Reading the interface between a minibinder and a ROK family protein

Our starting design is an 87-residue minibinder that sets three helices against a ROK family protein, mostly against its loops.

Target sequence: MTAQPAKPSKAPRSTSPKTSNPITMCIDIGGSGLKAMLVDSKGHPVSERARVVTPAIPTPKAVLKGLEELHTALPNFDRVSVGFPGVIKKGVTYTAANLHPLWYGFPLEKELATRWKKPVRLANDAAVQGYGCIKGDGVELAITLGTGMGSSLFTDGRLCPGLELGHHPWLKDREYEDYLGRRGLDKYGKKRWNKLLQLAIEQTAKLFNWDHLYLGGGNTKKIDFKPGKNIEIVSNETGLLGGVALWREWD

Starting binder: MLDLNLNVPVDKDILEAVYEIVEENRVGDGPDSLETVIKELEKQERDYEGAIRKLISKGKYEEAFELIKELAVMRKVRKKFEEKLAQ

Here is the predicted structure of the unmutated complex.
Amino acid sequence: MTAQPAKPSKAPRSTSPKTSNPITMCIDIGGSGLKAMLVDSKGHPVSERARVVTPAIPTPKAVLKGLEELHTALPNFDRVSVGFPGVIKKGVTYTAANLHPLWYGFPLEKELATRWKKPVRLANDAAVQGYGCIKGDGVELAITLGTGMGSSLFTDGRLCPGLELGHHPWLKDREYEDYLGRRGLDKYGKKRWNKLLQLAIEQTAKLFNWDHLYLGGGNTKKIDFKPGKNIEIVSNETGLLGGVALWREWD
Amino acid sequence: MLDLNLNVPVDKDILEAVYEIVEENRVGDGPDSLETVIKELEKQERDYEGAIRKLISKGKYEEAFELIKELAVMRKVRKKFEEKLAQ
């Protein structure tokens, strides 16, 4: 008899509005920019991308001010998705390496829902990127290569929560992100960075036995090798467009 | 009227964490990048000063004090970047 993992507990989630084609305001909170786009229920953009520079000291108060500017620019939506660069538990933000310590325990989902009077869902930004690119079949790994290194792992379309590969020890007691993030790219140069990336791809294949690997993020344009079988470089917009997937009923 | 130049003690671990966040997110190198960060920090400080004065005028002193502590950290972070620019 096969052993199956226990079903995840069902936490209360905000519910989608009851319209046939809800418009989602998809927000990406990043270290350098706050970005948003309106997207229909089929994943098609229905607005241009709006962007506000992330405050230099990115406290919740300062970032929320920037999100209000995005709301002003993109006012017509039915629901909200937020990609957050850190750990999320039940709509509450926790540690985020590129944001202020005051984010720990901040109830971002409820705060936005109260301010905007719209249902809100919140997930880690790497998870949103992954939702935007996966097929929903087999073991699928998404890696984002930008300022940091994000990761998300899926089995048959279900997210493995809390994976932080970028912060896992790797070489010489340093983390994956120390080599494959922007600081690593700057420190080691493009040629060495690409060799390190190829090593990471090989090692994650052995560790996770993924069926497909997706590489996203702004630094994918620095990749100088042809990706192997079942490896796909994806558009930077998948992180915004993936926000609609937060509202899908999975399973 | 209200002068917010208070000498509030600052937790040095928080100061260092915030300084590293600003430095890690800083775009570009050299003096222009440092000057840009300093100007952005000055703008945030002015926003905080305005918010603090508004809270005080409404008698919301606990909330104002939390922002005063944040402002104190911001000012010390800016000073570190000014020292770096002077080098």
């Amino acid at each position: 008899m096969t052993a199956q993992p226990a079903k995840p507990s069902k936490a209360p989630r905000s519910t989608s509005p009851k319209t046939s084609n809800p418009i989602t305001m998809c927000i990406d909170i990043g270290g350098s920019g706050l970005k948003a786009m309106l997207v229909d229920s089929k994943g098609h953009p229905v607005s241009e991308r709006a962007r506000v520079v992330t405050p230099a000291i990115p406290t919740p108060k300062a970032v929320l001010k920037g999100l209000e500017e995005l709301h002003t620019a993109l006012p017509n939506f039915d629901r909200v998705s937020v990609g957050f660069p850190g750990v999320i538990k039940k709509g509450v933000t926790y540690t985020a390496a590129n944001l202020h310590p005051l984010w720990y325990g901040f109830p971002l989902e409820k705060e936005l829902a109260t301010r905007w009077k719209k249902p809100v869902r919140l997930a880690n930004d790497a998870a949103v990127q992954g939702y935007g690119c996966i097929k929903g079949d087999g073991v699928e790994l998404a890696i984002t290569l930008g300022t940091g290194m994000g990761s998300s792992l899926f089995t048959d379309g279900r997210l493995c929560p809390g994976l932080e590969l970028g912060h896992h020890p790797w070489l010489k007691d340093r983390e994956y992100e120390d080599y494959l993030g922007r600081r690593g790219l700057d420190k080691y140069g493009k040629k060495r960075w690409n060799k390190l990336l190829q090593l990471a791809i090989e090692q994650t294949a052995k560790l996770f036995n993924w069926d497909h690997l997706y590489l996203g993020g702004g630094n994918t344009k620095k990749i100088d090798f042809k990706p192997g079988k079942n490896i796909e470089i994806v558009s930077n917009e998948t992180g915004l467009l993936g926000g609609v997937a937060l509202w899908r009923e999975w399973d | 009227m209200l002068d917010l130049n208070l000498n509030v003690p600052v937790d040095k671990d928080i100061l260092e964490a915030v300084y590293e966040i600003v430095e890690e997110n800083r775009v570009g190198d050299g003096p222009d990048s440092l000057e840009t960060v300093i100007k952005e920090l000055e703008k945030q400080e002015r926003d905080y000063e305005g918010a603090i004065r508004k809270l005080i005028s409404k008698g919301k002193y606990e909330e104002a004090f939390e922002l005063i502590k944040e402002l104190a950290v911001m000012r010390k972070v800016r000073k570190k970047f000014e020292e770096k620019l002077a080098q």

The binder's Val18, Val22, Leu41, Gln44 and Met74 gather around target Ile57, while its Asp47 forms a salt bridge with target Lys65. All structures and outcomes here are computed, not measured.

Does isoleucine in place of Met74 make the binder a weaker or stronger partner? Weaker, by prediction. Methionine reaches from helix 3 to target Ile57, and the shorter, branched isoleucine may fit less well, though this candidate has no reliable pose to inspect. We keep the start.

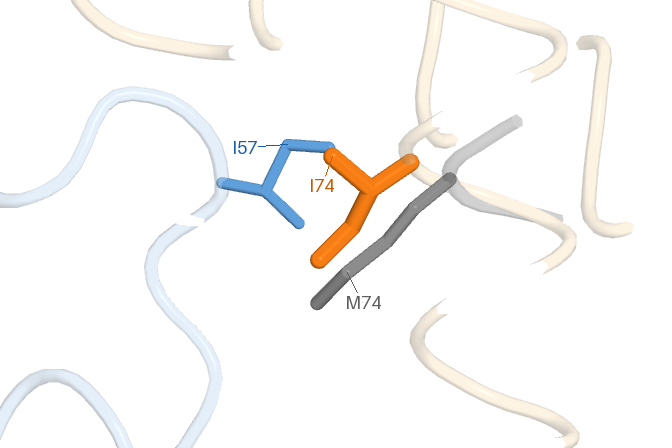
Isoleucine in place of binder Met74 near target Ile57, with the old side chain gray, the new one orange and target residues blue. Each close-up shows one of several predicted models, with close polar atoms joined by dashes; the description keeps to bonds found in a majority of the models.

Do valine in place of Ile21, arginine in place of Leu41 and lysine in place of Asp47 together help or hurt? They hurt predicted binding. The original residues meet target Pro58, Ala56 and Ile57, and Lys65, respectively. The new arrangement is uncertain. Poorer packing or charge repulsion could be responsible, but we cannot blame any one mutation.

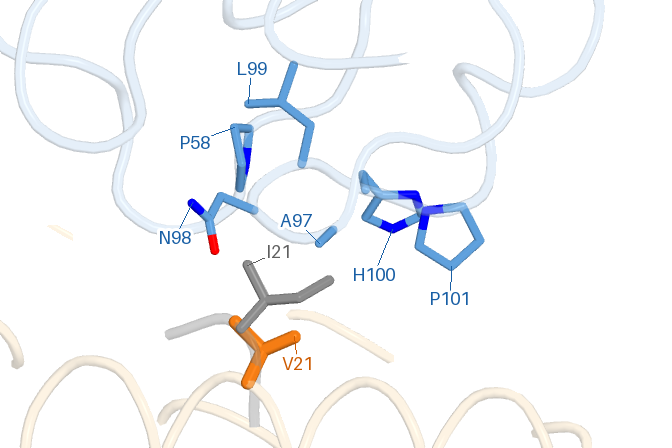
Valine in place of binder Ile21, overlaid on the earlier pose near target Pro58 and Ala97 through Pro101.

Would you expect histidine in place of Asn25 to loosen the binder's hold? Yes, the modelled hold loosens. Asparagine on helix 1 rests against target Gly31. Perhaps a ring is too bulky beside that loop, but its placement is unresolved.

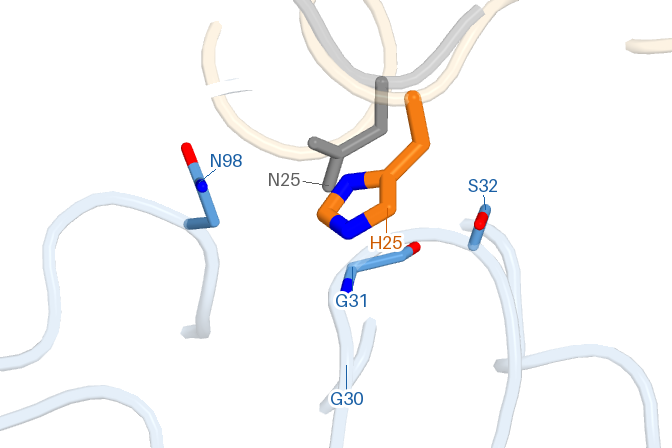
Histidine in place of binder Asn25, overlaid on the earlier pose near target Gly31 and Asn98.

Does isoleucine in place of Glu40 do anything to binding at all? Yes, it is predicted to weaken it. This helix 2 glutamate only grazes target Ala56, and with no dependable structure for the candidate, the contacts leave the loss unexplained.

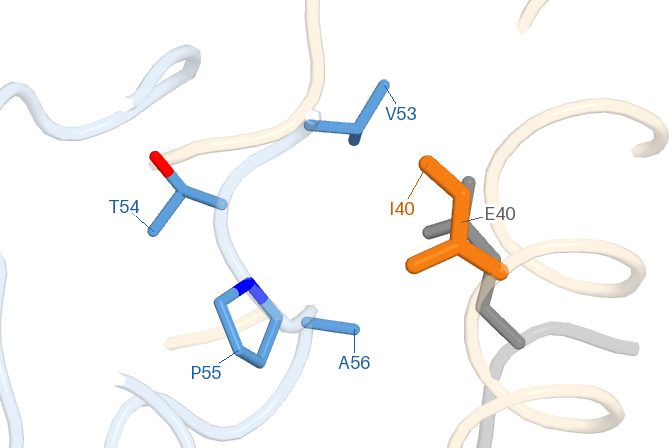
Isoleucine in place of binder Glu40, beside target Val53 through Ala56.

Is the candidate with aspartate in place of Ala51 a weaker or stronger partner? Stronger, the prediction says. Alanine on helix 2 hardly reaches target Lys61, whereas aspartate lies against it and forms salt bridges with both Lys61 and Lys65. That apparently outweighs binder Asp47 losing its own bridge to Lys65. This becomes the running best.

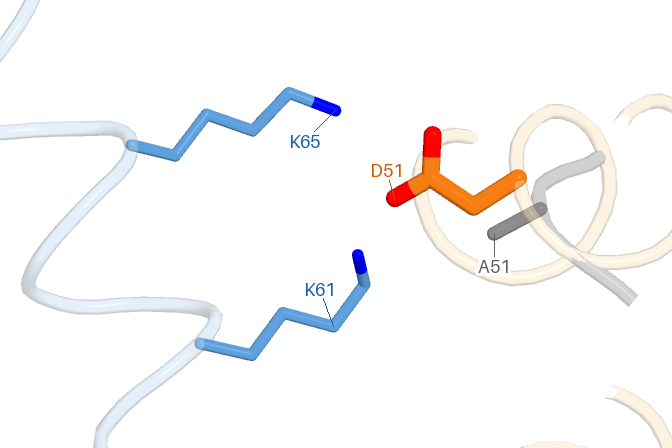
Aspartate in place of binder Ala51, with target Lys61 and Lys65.

Does glycine in place of Asp51 help or hurt? It hurts predicted binding badly. No clear pose emerges, but glycine has no carboxylate to offer the target's lysines, and its flexibility may also unsettle the helix. Aspartate stays.

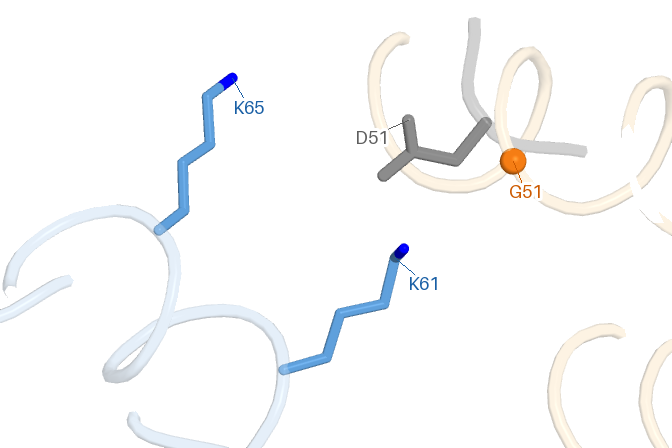
Glycine in place of binder Asp51, with target Lys61 and Lys65.

Would tyrosine in place of Gln44 loosen the hold? Yes, the computed hold loosens greatly. From helix 2, glutamine nestles against target Pro55 and Ile57 and hydrogen-bonds to the Ile57 backbone. Tyrosine cannot be placed with confidence, but its rigid ring probably cannot reproduce that fit.

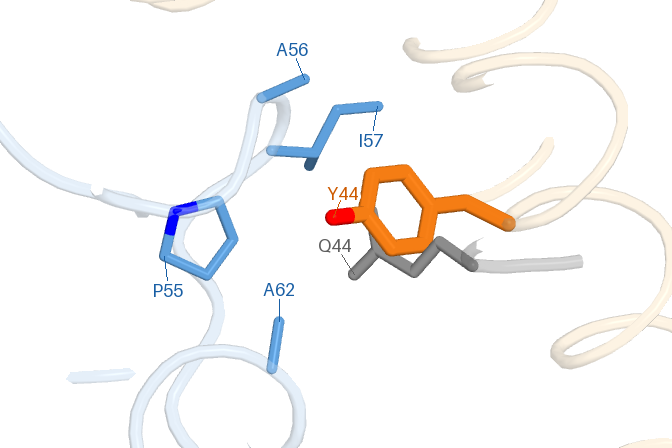
Tyrosine in place of binder Gln44, near target Pro55, Ala56 and Ile57.

Does tryptophan in place of Gln44 do anything to binding? Yes, predicted binding weakens sharply, again without a trustworthy pose. Both aromatic residues fare poorly, suggesting that this site needs a slim amide able to reach the target's backbone.

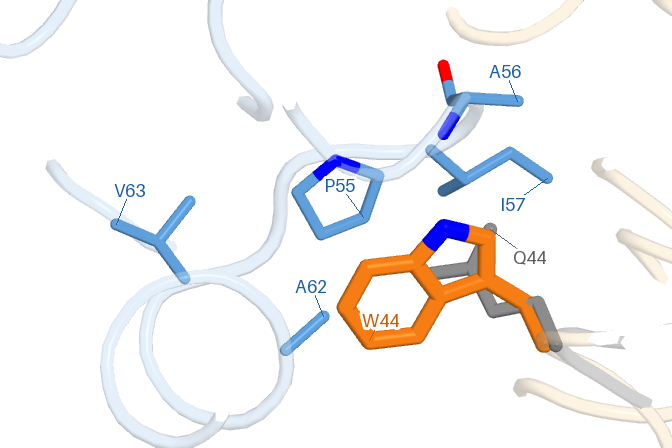
Tryptophan in place of binder Gln44, overlaid on the earlier pose near target Pro55, Ile57 and Ala62.

Does lysine in place of Val22 make a weaker or stronger partner? Far weaker, by prediction. Valine on helix 1 only brushes target Ala56 and Ile57 in the running best. The new geometry is unknown, but a long, charged side chain is plausibly unwelcome beside these nonpolar residues.

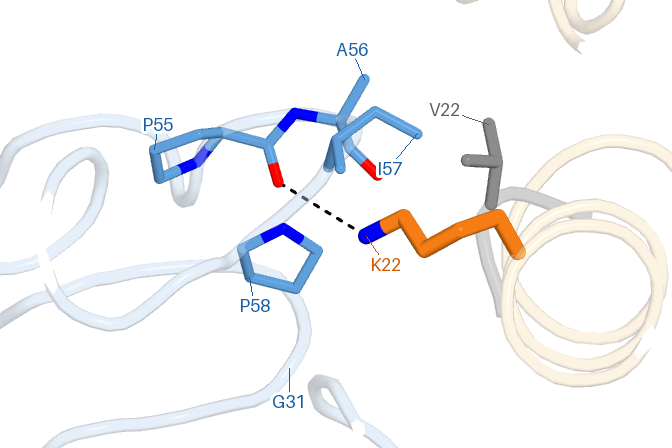
Lysine in place of binder Val22, near target Ala56, Ile57 and Pro58.

Does lysine in place of Asp32 help or hurt? It helps predicted binding and joins the running best. The aspartate, in a binder loop, has no lasting contact with the target, while lysine lightly touches target Val53 and Thr54. So little contact hardly explains the gain.

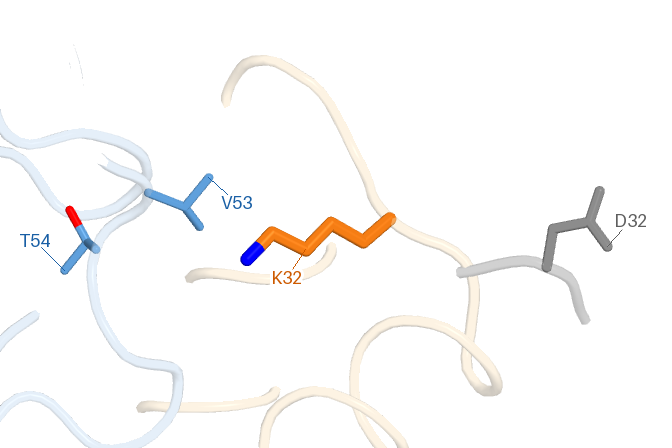
Lysine in place of binder Asp32 near target Val53 and Thr54, with the old binder overlaid on the new pose.

Would you expect lysine in place of Val22, arginine in place of Asp29 and aspartate in place of Glu40 to loosen the hold? Yes, the modelled hold is much looser. In the running best, Val22 now sits against target Ala56 and Ile57. The binder's loop residue Asp29 skims target Ser32, Thr147 and Arg182, and its Glu40 skims Val53 and Ala56. The candidate's contacts are uncertain. Lys22 was damaging alone and may suffice here, though the others could contribute.

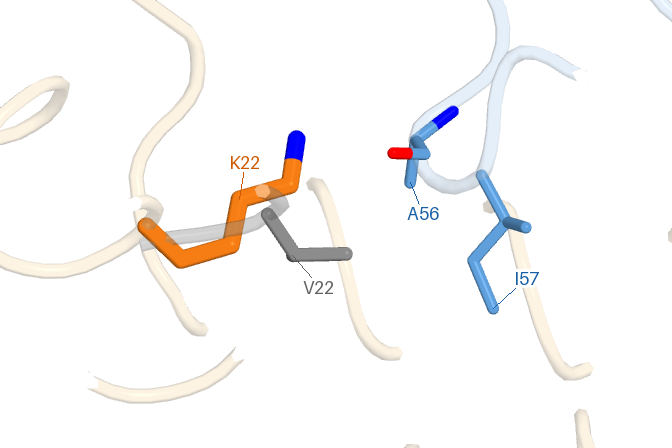
Lysine in place of binder Val22, overlaid on the earlier pose near target Ala56 and Ile57.

Does isoleucine in place of Met74 do anything to the present running best? Yes, it weakens predicted binding here too. Isoleucine keeps the contact with target Ile57, and binder Val77 gains one, so the contacts alone do not explain the loss. Methionine's flexibility may give a better fit.

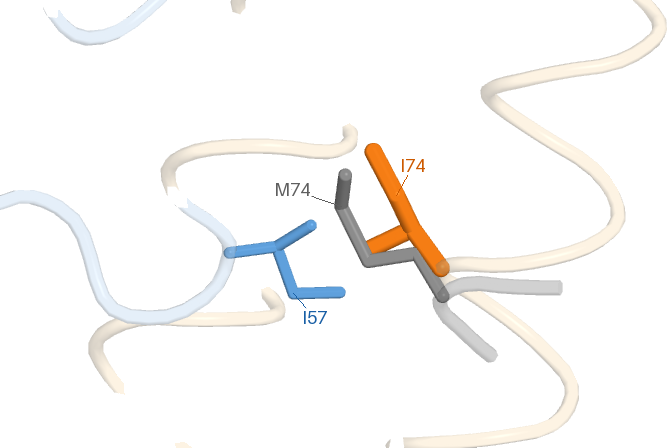
Isoleucine in place of binder Met74, beside target Ile57.

Is a candidate with arginine in place of Glu24, isoleucine in place of Leu41 and glutamine in place of Tyr48 a weaker or stronger partner? Stronger, as computed, and all three carry forward. On helix 1, Glu24 makes no consistent contact, whereas the longer arginine hydrogen-bonds to target Asn98 and the backbone of Ala97. On helix 2, Ile41 keeps leucine's contact with target Ile57 but gives up Ala56, and Gln48 trades tyrosine's hydrogen bond to target Thr59 for one to Lys61. Arginine's new bonds are a tempting explanation, but no candidate isolates them.

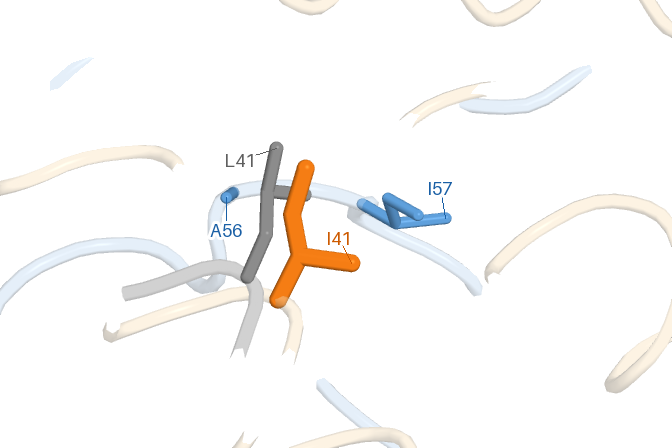
Isoleucine in place of binder Leu41, with target Ala56 and Ile57.

Does glutamine in place of Glu40 help or hurt? Neither, by prediction, so glutamate stays. Glutamine settles against target Ala56, which glutamate only grazes, but packing is lost between binder Ile21 and target Asn98, and between binder Asp51 and target Lys61. The changes may cancel.

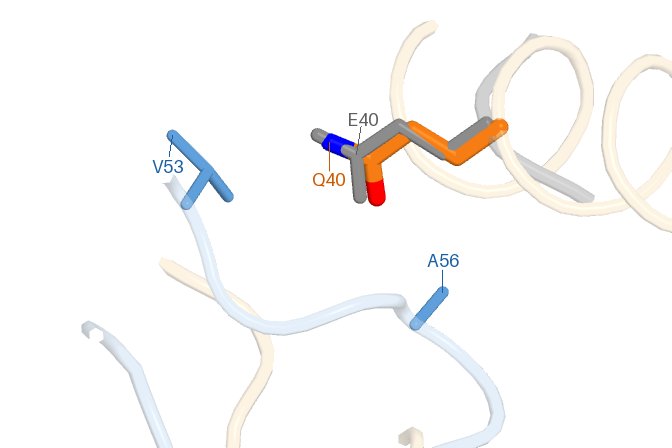
Glutamine in place of binder Glu40, with target Val53 and Ala56.

Would threonine in place of Ile21 loosen the hold? No, the predicted hold is about the same, and isoleucine stays. Threonine preserves the contacts with target Pro58, Asn98 and Leu99 and adds a hydrogen bond to the Ala97 backbone. Binder Val22 loses its packing against target Ala56, perhaps offsetting that bond.

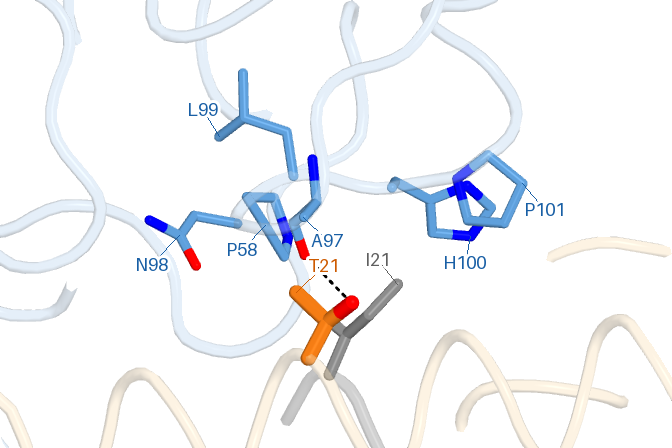
Threonine in place of binder Ile21, near target Pro58, Ala97, Asn98 and Leu99.

The best design overall therefore carries Arg24, Lys32, Ile41, Gln48 and Asp51. It ranks far above the start in predicted binding, with a confidently modelled interface that includes the salt bridge from binder Asp47 to target Lys65 once more.

Final binder: MLDLNLNVPVDKDILEAVYEIVERNRVGDGPKSLETVIKEIEKQERDQEGDIRKLISKGKYEEAFELIKELAVMRKVRKKFEEKLAQ

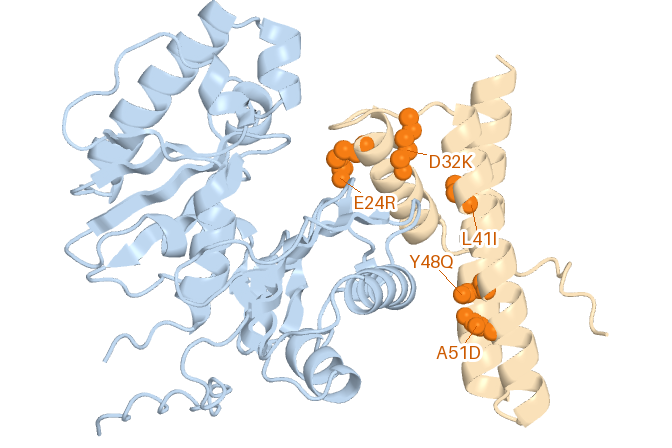
The final complex, with the target pale blue, the binder pale orange and side chains that differ from the start as orange spheres.

So what does this target want? The predictions favor nonpolar side chains at binder positions 18, 22, 41 and 74 around target Ile57, with glutamine at 44 bonding to that loop's backbone. They favor acidic residues facing target Lys61 and Lys65, most clearly aspartate at binder position 51. They also favor the binder's Lys32, for unclear reasons, and its Arg24, Ile41 and Gln48 as a set. Position 21 accepts isoleucine or threonine, and position 40 glutamate or glutamine. The predictions argue against aromatic rings at 44, lysine at 22 and glycine at 51 above all, and also against histidine at 25 and isoleucine at 40 or 74.